The target was a VapB-type antitoxin from Thermoprotei, possibly a single domain of the protein.

Target sequence: MEPIKIKLSTGREVEINDDTVKILNKYVRTQMTLEELAKELGLNGWEEAYDLIKQVPAWIMWYPETIYKRS

Starting nanobody (VHH), numbered sequentially along the chain: QVQLVESGGGLVQAGDSLRLSCAASGRDKSRRNMGWFRQALGKEREFVAVIGGIVVESYYTDSVKGRFTISRDNAKNTVYLQMNSLKPEDTAVYYCARGRTYYLDYYDEEDYYDYWGQGTQVTVSS

This is the structural model for those sequences.
Amino acid sequence: MEPIKIKLSTGREVEINDDTVKILNKYVRTQMTLEELAKELGLNGWEEAYDLIKQVPAWIMWYPETIYKRS
Amino acid sequence: QVQLVESGGGLVQAGDSLRLSCAASGRDKSRRNMGWFRQALGKEREFVAVIGGIVVESYYTDSVKGRFTISRDNAKNTVYLQMNSLKPEDTAVYYCARGRTYYLDYYDEEDYYDYWGQGTQVTVSS
């Protein structure tokens, strides 16, 4: 997977690499809070985590099945 | 498991520049946060800089801000420390380190890192 970068409203950039995807997939499959998601990704507070997930496509959030079904 | 090897140290004069490299190898290909520390003779090892693996941001200790720049080349699995306007007080052994997590809290503490290089000497004469 080629990494893409998402720019947050704060100006910070998040690289969507394999490690980012794993953490995002954990978020959608568990009861992880936005604050916990921010900490695991290295973001500043739940607000940045919320900004990020609004921009991430659904197929990345649910990566394993979506990717295989599209190939 | 990761091995870190620093290079690029040497003897330079005040005002000169140096670029340190930290090559990462091993089976673990995680893009973890990567840091540089330094230890002057008779002093404790201190934080210099960190670059994020997920968040594309860098943080520096106050004494090097504006003079040092940390960067990474993911294709080469290498992290760099560009050191400009070097001063005698920058003389130290410089160590590369890899973060245990992607958290960007406590990155200035040694316990934050799980792998360390062997260090490269930088000596700045007046």
């Amino acid at each position: 997977m080629e990494p893409i970068k998402i720019k947050l409203s704060t100006g910070r950039e998040v690289e969507i690499n394999d490690d980012t995807v794993k953490i995002l997939n954990k978020y959608v499959r568990t009861q992880m809070t936005l604050e916990e998601l921010a900490k695991e990704l290295g973001l500043n507070g739940w607000e940045e985590a919320y900004d990020l997930i609004k921009q991430v496509p659904a197929w990345i959030m649910w990566y394993p099945e979506t990717i295989y079904k599209r190939s | 498991q990761v091995q870190l090897v620093e290079s690029g140290g040497g003897l330079v004069q005040a005002g000169d520049s140096l670029r340190l490299s930290c090559a990462a190898s091993g089976r673990d290909k995680s893009r973890r946060n990567m840091g540089w520390f330094r230890q002057a003779l008779g002093k404790e090892r201190e934080f210099v800089a960190v670059i994020g693996g997920i968040v594309v941001e860098s943080y520096y200790t106050d004494s090097v801000k504006g003079r040092f720049t940390i960067s990474r080349d993911n294709a080469k699995n290498t992290v760099y420390l560009q050191m400009n306007s070097l001063k005698p007080e920058d003389t130290a052994v410089y160590y590369c380190a890899r973060g245990r997590t992607y958290y960007l809290d406590y990155y200035d503490e040694e316990d934050y890192y799980d792998y360390w290089g062997q260090g490269t000497q930088v000596t700045v004469s007046s």

All structures and binding changes described here were predicted by computation, and none was measured in the lab.

## Trial 1: I54L

Following I54L, the complex with the target was predicted to be less stable, and the starting design remained the incumbent. Binder I54, in CDR2, formed a backbone hydrogen bond with target E15 and rested against D19, T20 and L41. The leucine variant could not be placed reliably on the target. Leucine is as large and hydrophobic as isoleucine but branches farther from the backbone, so this site may be sensitive to shape.

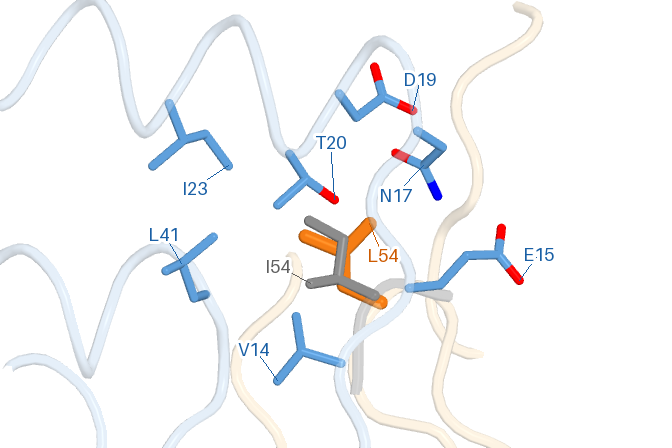
I54L with target E15, D19, T20 and L41, showing the old side chain in gray, the new one in orange and target residues in blue. Each close-up shows one of several predicted models, with close polar atoms joined by dashes; the text follows the consensus of the predictions, so the two can differ.

## Trial 2: S30T

Next to the incumbent, the S30T variant was predicted to bind the target worse, and it was dropped. Binder S30, in CDR1, only grazed target D19, and with threonine the binding mode became uncertain. The extra methyl group might have disturbed the loop, but so faint a contact did not explain the loss.

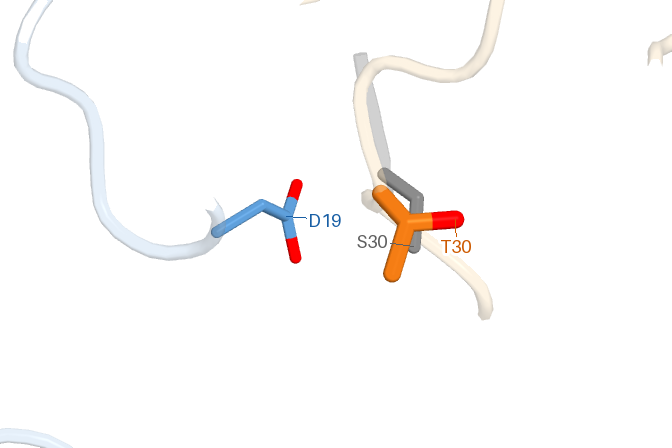
S30T beside target D19.

## Trial 3: V56I

The V56I variant was set against the incumbent, and its predicted binding was superior, making it the new incumbent. Binder V56, in CDR2, made a backbone hydrogen bond to E13 on a target strand and lay against E13 and E15. Isoleucine kept these interactions and also reached target K5. It probably preserved valine's preference for an extended backbone while covering more of the hydrocarbon stems of these charged side chains.

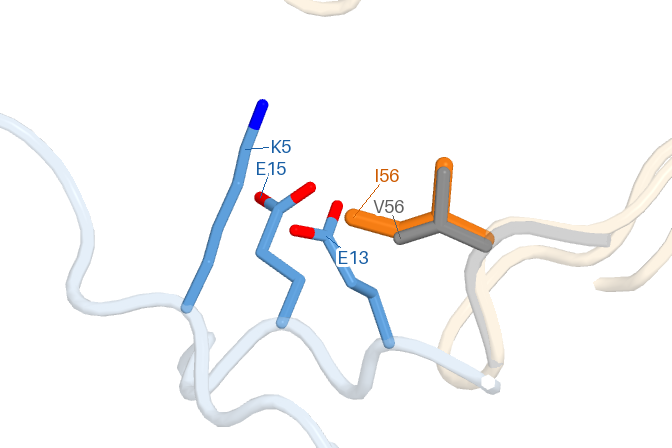
V56I with target K5, E13 and E15.

## Trial 4: Y103E+L104N

With Y103E+L104N, the modelled binding improved, and both CDR3 replacements were carried forward. Binder Y103 had leaned on target K39 and E40, whereas glutamate touched only K39, whose positive charge may have suited it. Binder L104 had merely brushed target G42. Asparagine settled against G42 and hydrogen bonded to its backbone and to N44, a natural use for an amide beside a polar loop.

Elsewhere, binder V55 lost contact with target L43. Since the replacements arrived together, the gain could not be assigned to either.

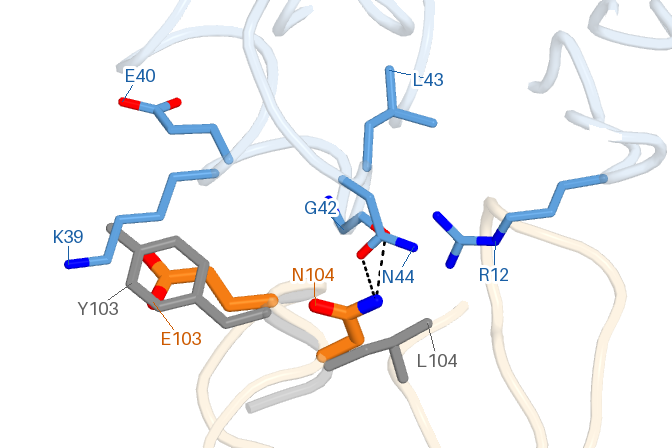
Y103E+L104N with target K39, E40, G42, L43 and N44.

## Trial 5: Y102L

Here Y102L was examined. Predicted binding was greatly diminished, and tyrosine stayed. Binder Y102, in CDR3, hydrogen bonded to D19 and lay against D19 and I23 on a target helix. The leucine variant had no dependable placement. Leucine lacks both the broad ring and the hydroxyl, so hydrophobic character alone was apparently not enough here.

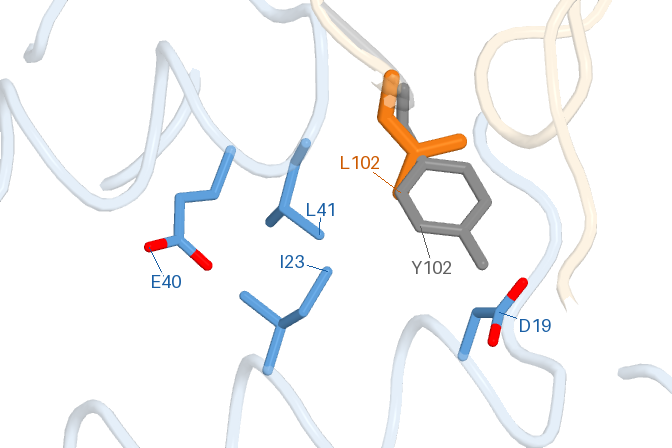
Y102L with target D19, I23, E40 and L41.

## Trial 6: N104F

Of the incumbent and the N104F variant, neither was clearly the better predicted binder, so asparagine was retained. Phenylalanine gave up the hydrogen bonds that binder N104 made to target G42 and N44, and only skimmed G42. Meanwhile, binder E57 gained contact with target R12, and binder N74 formed a hydrogen bond to target E15. These gains may have offset the loss, and the asparagine's bonds did not appear indispensable.

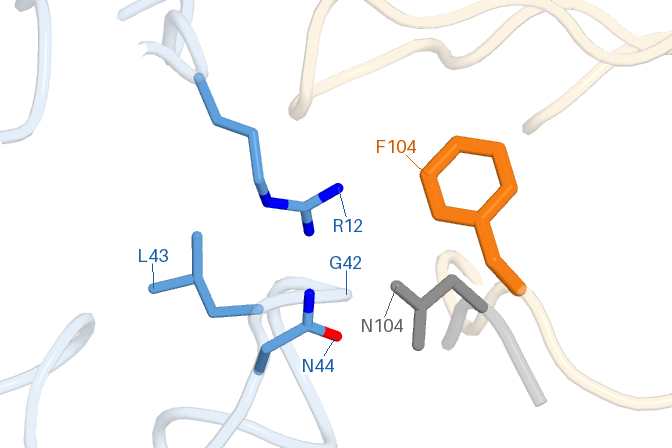
N104F with target R12, G42, L43 and N44.

## Trial 7: D105E

Following D105E, the complex was predicted to be more stable, and the variant became the incumbent. Neither aspartate nor glutamate at this CDR3 position made a lasting contact with the target. The replacement kept the negative charge and added a methylene group, which could have affected the loop's conformation, but the contacts did not explain the improvement.

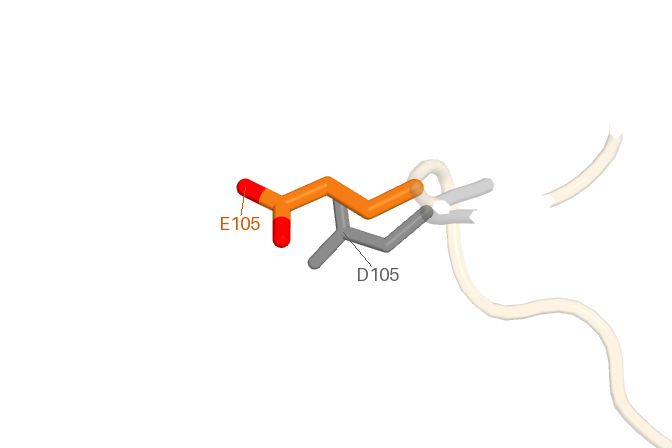
D105E, with no target residue close enough to be drawn.

## Trial 8: N104M

Next to the incumbent, the N104M variant was predicted to bind far worse, and it was discarded. Binder N104 sat against target G42 and hydrogen bonded to N44, while methionine made only glancing contact with R12 and G42. Losing the amide could not be the whole reason, because phenylalanine had been tolerated. The difference may have been that no compensating contacts appeared with methionine.

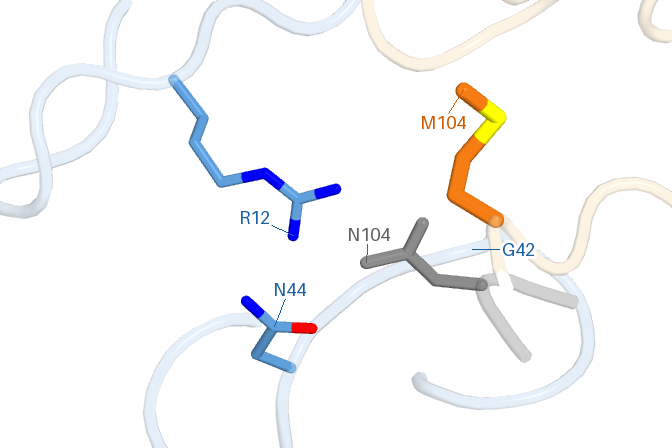
N104M with target R12, G42 and N44.

## Trial 9: R31S

The R31S variant was set against the incumbent, and its predicted binding was about the same, so arginine was kept. Binder R31, in CDR1, formed a salt bridge with target E15, touched N17 and made a backbone hydrogen bond to D19. Serine preserved only the backbone bond. This suggested that the salt bridge added little overall, as often happens when charged groups are also well solvated by water.

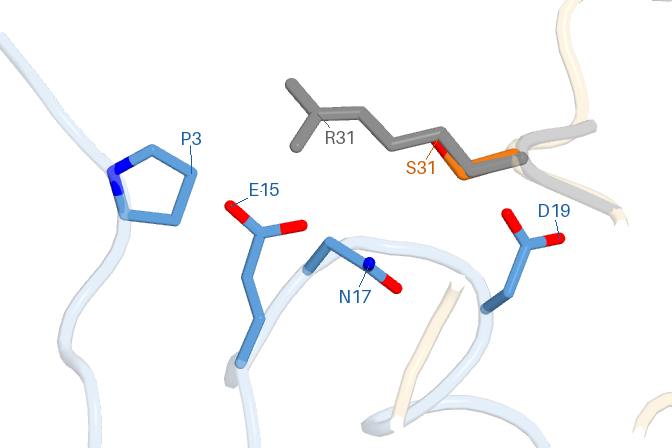
R31S with target E15, N17 and D19.

## Trial 10: I56G

With I56G, the modelled binding was severely compromised, and the incumbent stood. Binder I56 covered target K5, E13 and E15 while its backbone paired with E13. The glycine variant could not be positioned with any certainty. Glycine can still form backbone hydrogen bonds, but it removes the side chain and loosens the backbone, and either effect could have undermined pairing with the target strand.

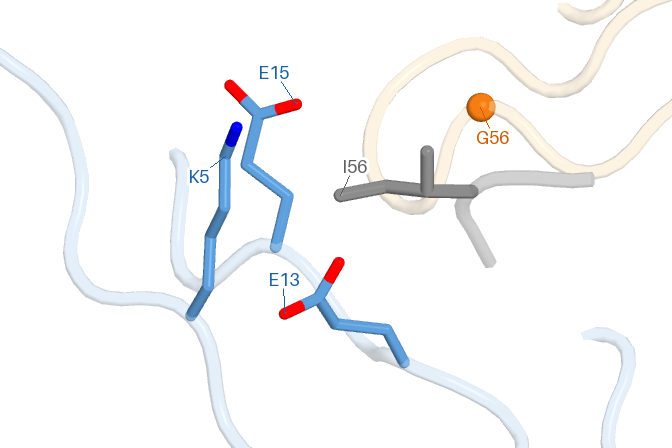
I56G with target K5, E13 and E15, the variant laid onto the earlier design's pose.

## Trial 11: I56H

Here I56H was examined. Predicted binding fell sharply, and isoleucine stayed. No reliable complex emerged to show whether histidine could take over the contacts with target K5, E13 and E15. Together with the glycine result, this suggested that bulk alone was insufficient. A flat, polar ring probably substituted poorly for a hydrophobic side chain branched at the beta carbon.

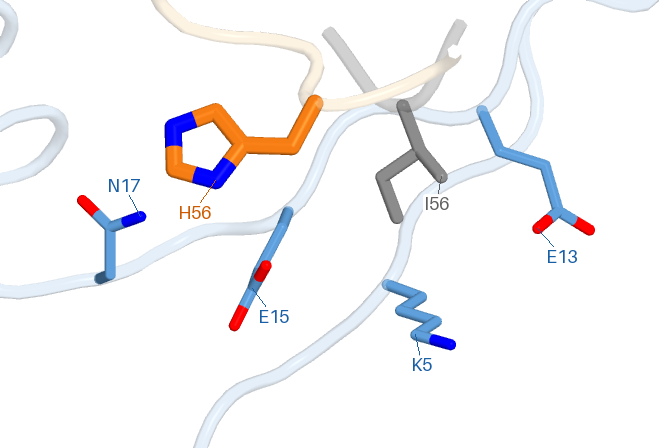
I56H with target K5, E13, E15 and N17.

## Trial 12: R31Y+E57W

Of the incumbent and the R31Y+E57W variant, the incumbent was by far the better predicted binder and was retained. Binder R31 and E57, the latter in CDR2, had formed salt bridges with target E15 and R12, respectively. With aromatic rings in their place, the binding mode was unresolved. Serine had been tolerated at 31, so losing that bridge alone was an unlikely cause. Crowding by either ring, or loss of the bridge to R12, remained possible.

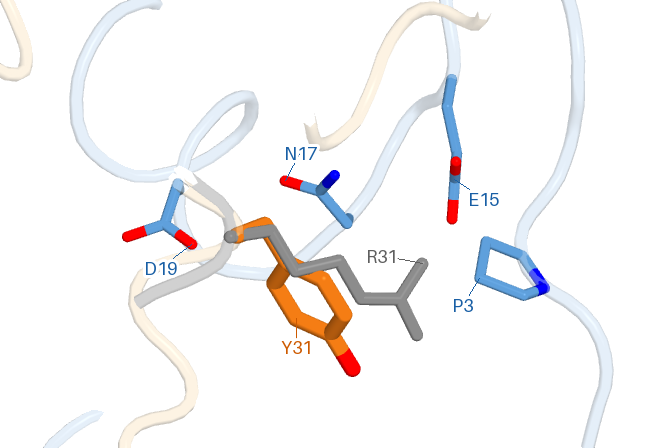
The R31Y replacement with target E15, N17 and D19, the variant laid onto the earlier design's pose.

## Trial 13: Y59K

Following Y59K, the complex was predicted to be more stable, and lysine was carried forward. Binder Y59, in CDR2, had hydrogen bonded to target R12 in the starting design but by now only brushed it. Lysine made no persistent target contact. The tyrosine was evidently dispensable, although the contacts offered no reason why lysine should do better.

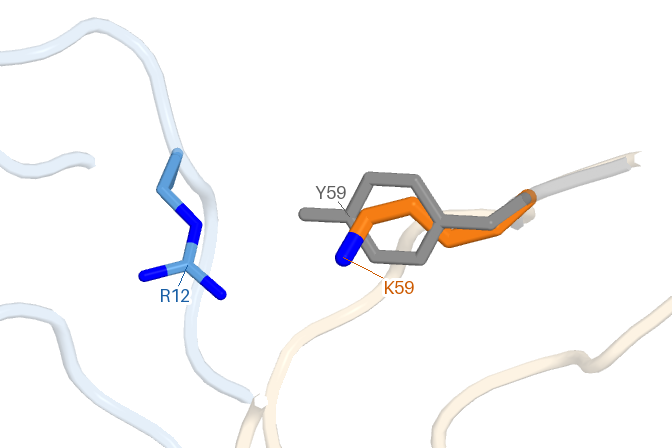
Y59K near target R12.

## Trial 14: G53Y+Y102E

Next to the incumbent, the G53Y+Y102E variant was predicted to bind much worse, and neither replacement was kept. Binder G53, in CDR2, had made a backbone hydrogen bond to target N17. Tyrosine instead lay against N17 and D19 and hydrogen bonded to D19. Binder Y102 had rested on target I23 and L41, whereas glutamate only skirted the stretch from K39 to G42.

Binder R31 also lost its salt bridge to target E15 and its backbone bond to D19, and binder I54 lost contact with D19. The ring at 53 may have displaced these neighbours, and a carboxylate was probably a poor match for I23 and L41, but the effects could not be separated.

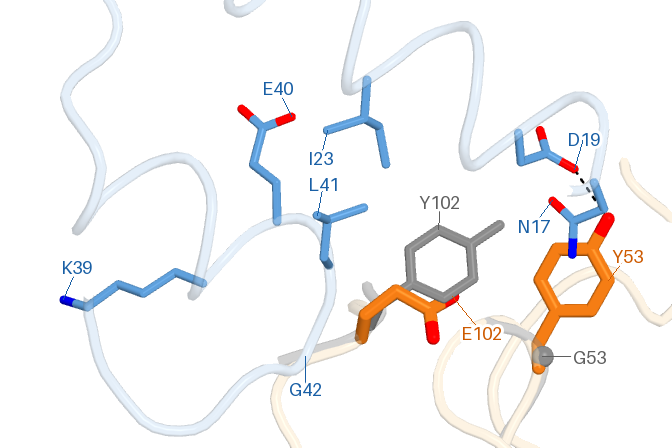
G53Y+Y102E with target N17, D19, I23 and K39 to G42.

## Trial 15: R27Q

The R27Q variant was set against the incumbent, and the two were essentially indistinguishable in predicted binding, so arginine remained. Neither side chain at this CDR1 position engaged the target consistently. Removing a positive charge outside the contact surface apparently mattered little.

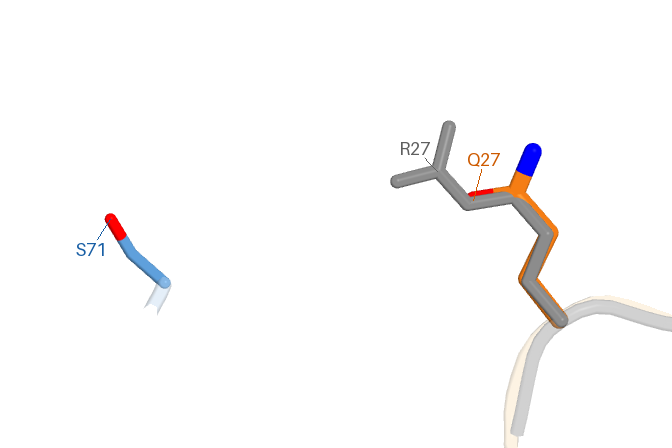
R27Q with target S71.

## Trial 16: I56V

With I56V, the modelled binding was nearly unchanged, and the incumbent kept isoleucine. Both residues made the backbone hydrogen bond to target E13. Isoleucine now lay against E15, while valine touched K5 and E13. This reversal of trial 3 did not undo the earlier gain, so isoleucine's advantage may have depended on the surrounding sequence, and reaching K5 was not unique to it. The more consistent lesson was that both beta-branched hydrophobic residues suited this position.

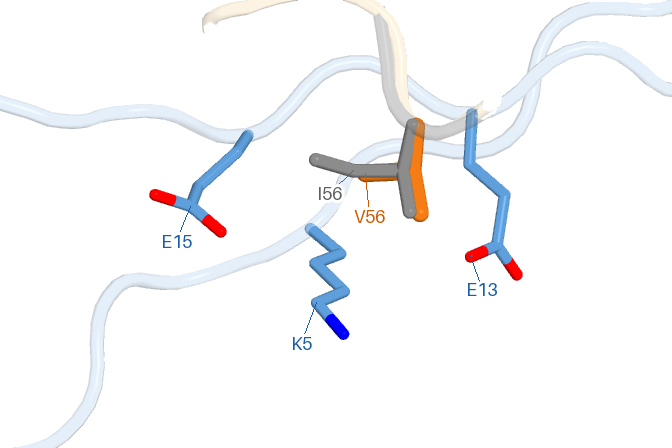
I56V with target K5, E13 and E15.

## Trial 17: E103W

Here E103W was examined. Predicted binding was greatly reduced, and glutamate was retained. Binder E103 lay against target K39, whereas tryptophan sat on G42. Binder N104 lost its contact with G42 and its hydrogen bond to N44, and binder Y102 exchanged contact with target L41 for D19. The large indole seemed to have taken its neighbour's place and shifted CDR3. Tyrosine had occupied 103 in the starting design, so the result did not rule out every aromatic residue.

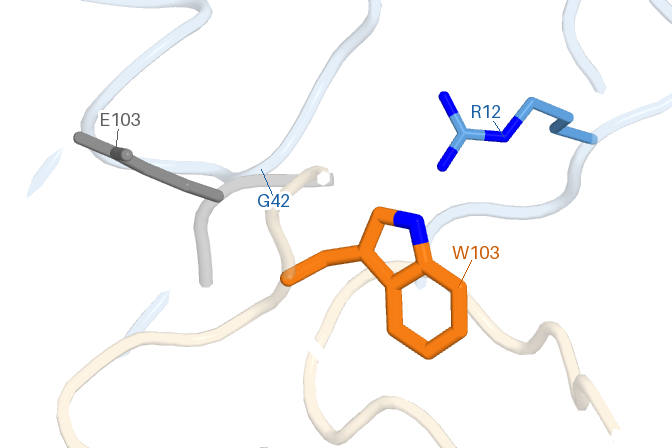
E103W with target R12 and G42, the old binder laid onto the new pose.

## What the predictions favored

The best design overall carried V56I+Y59K+Y103E+L104N+D105E. It was predicted to bind far better than the starting nanobody, and its interface was modelled with confidence.

Final sequence: QVQLVESGGGLVQAGDSLRLSCAASGRDKSRRNMGWFRQALGKEREFVAVIGGIVIESKYTDSVKGRFTISRDNAKNTVYLQMNSLKPEDTAVYYCARGRTYENEYYDEEDYYDYWGQGTQVTVSS

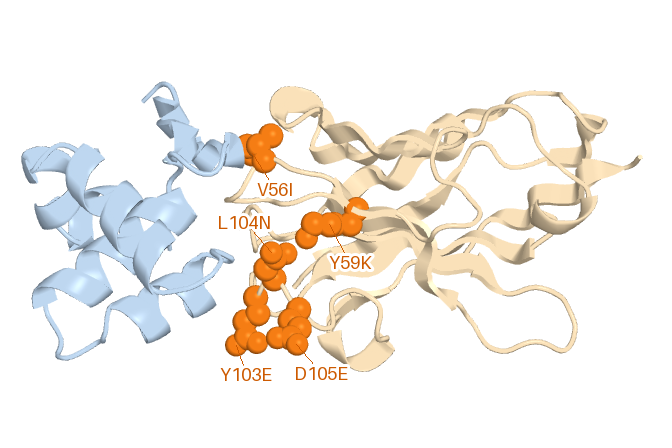
The whole final complex, with the target in pale blue, the binder in pale orange and side chains that differ from the start as orange spheres.

The predictions favored a CDR2 whose backbone paired with the target, with binder I56 bonding to E13, I54 to E15 and G53 to N17. Position 54 preferred isoleucine to leucine against target D19, T20 and L41, and position 56 suited isoleucine or valine. Binder V55 touched target R12 and G42, and E57 formed a salt bridge with R12, though neither was varied alone. In CDR1, arginine and serine served equally at 31, both keeping the backbone bond to target D19.

In CDR3, the favored arrangement was tyrosine at 102 over target I23 and L41, glutamate at 103 beside K39, and asparagine at 104 against G42 and N44, where phenylalanine was also tolerated. Binder K59 and E105 each helped without steady target contact, for reasons that remained unclear.

The predictions argued against threonine at 30 and leucine at 54, and more strongly against glycine or histidine at 56, leucine at 102, tryptophan at 103 and methionine at 104. R31Y+E57W and G53Y+Y102E were strongly disfavored as pairs. Overall, they favored preserving the CDR2 backbone pairing and the Y102 ring while making modest changes around them.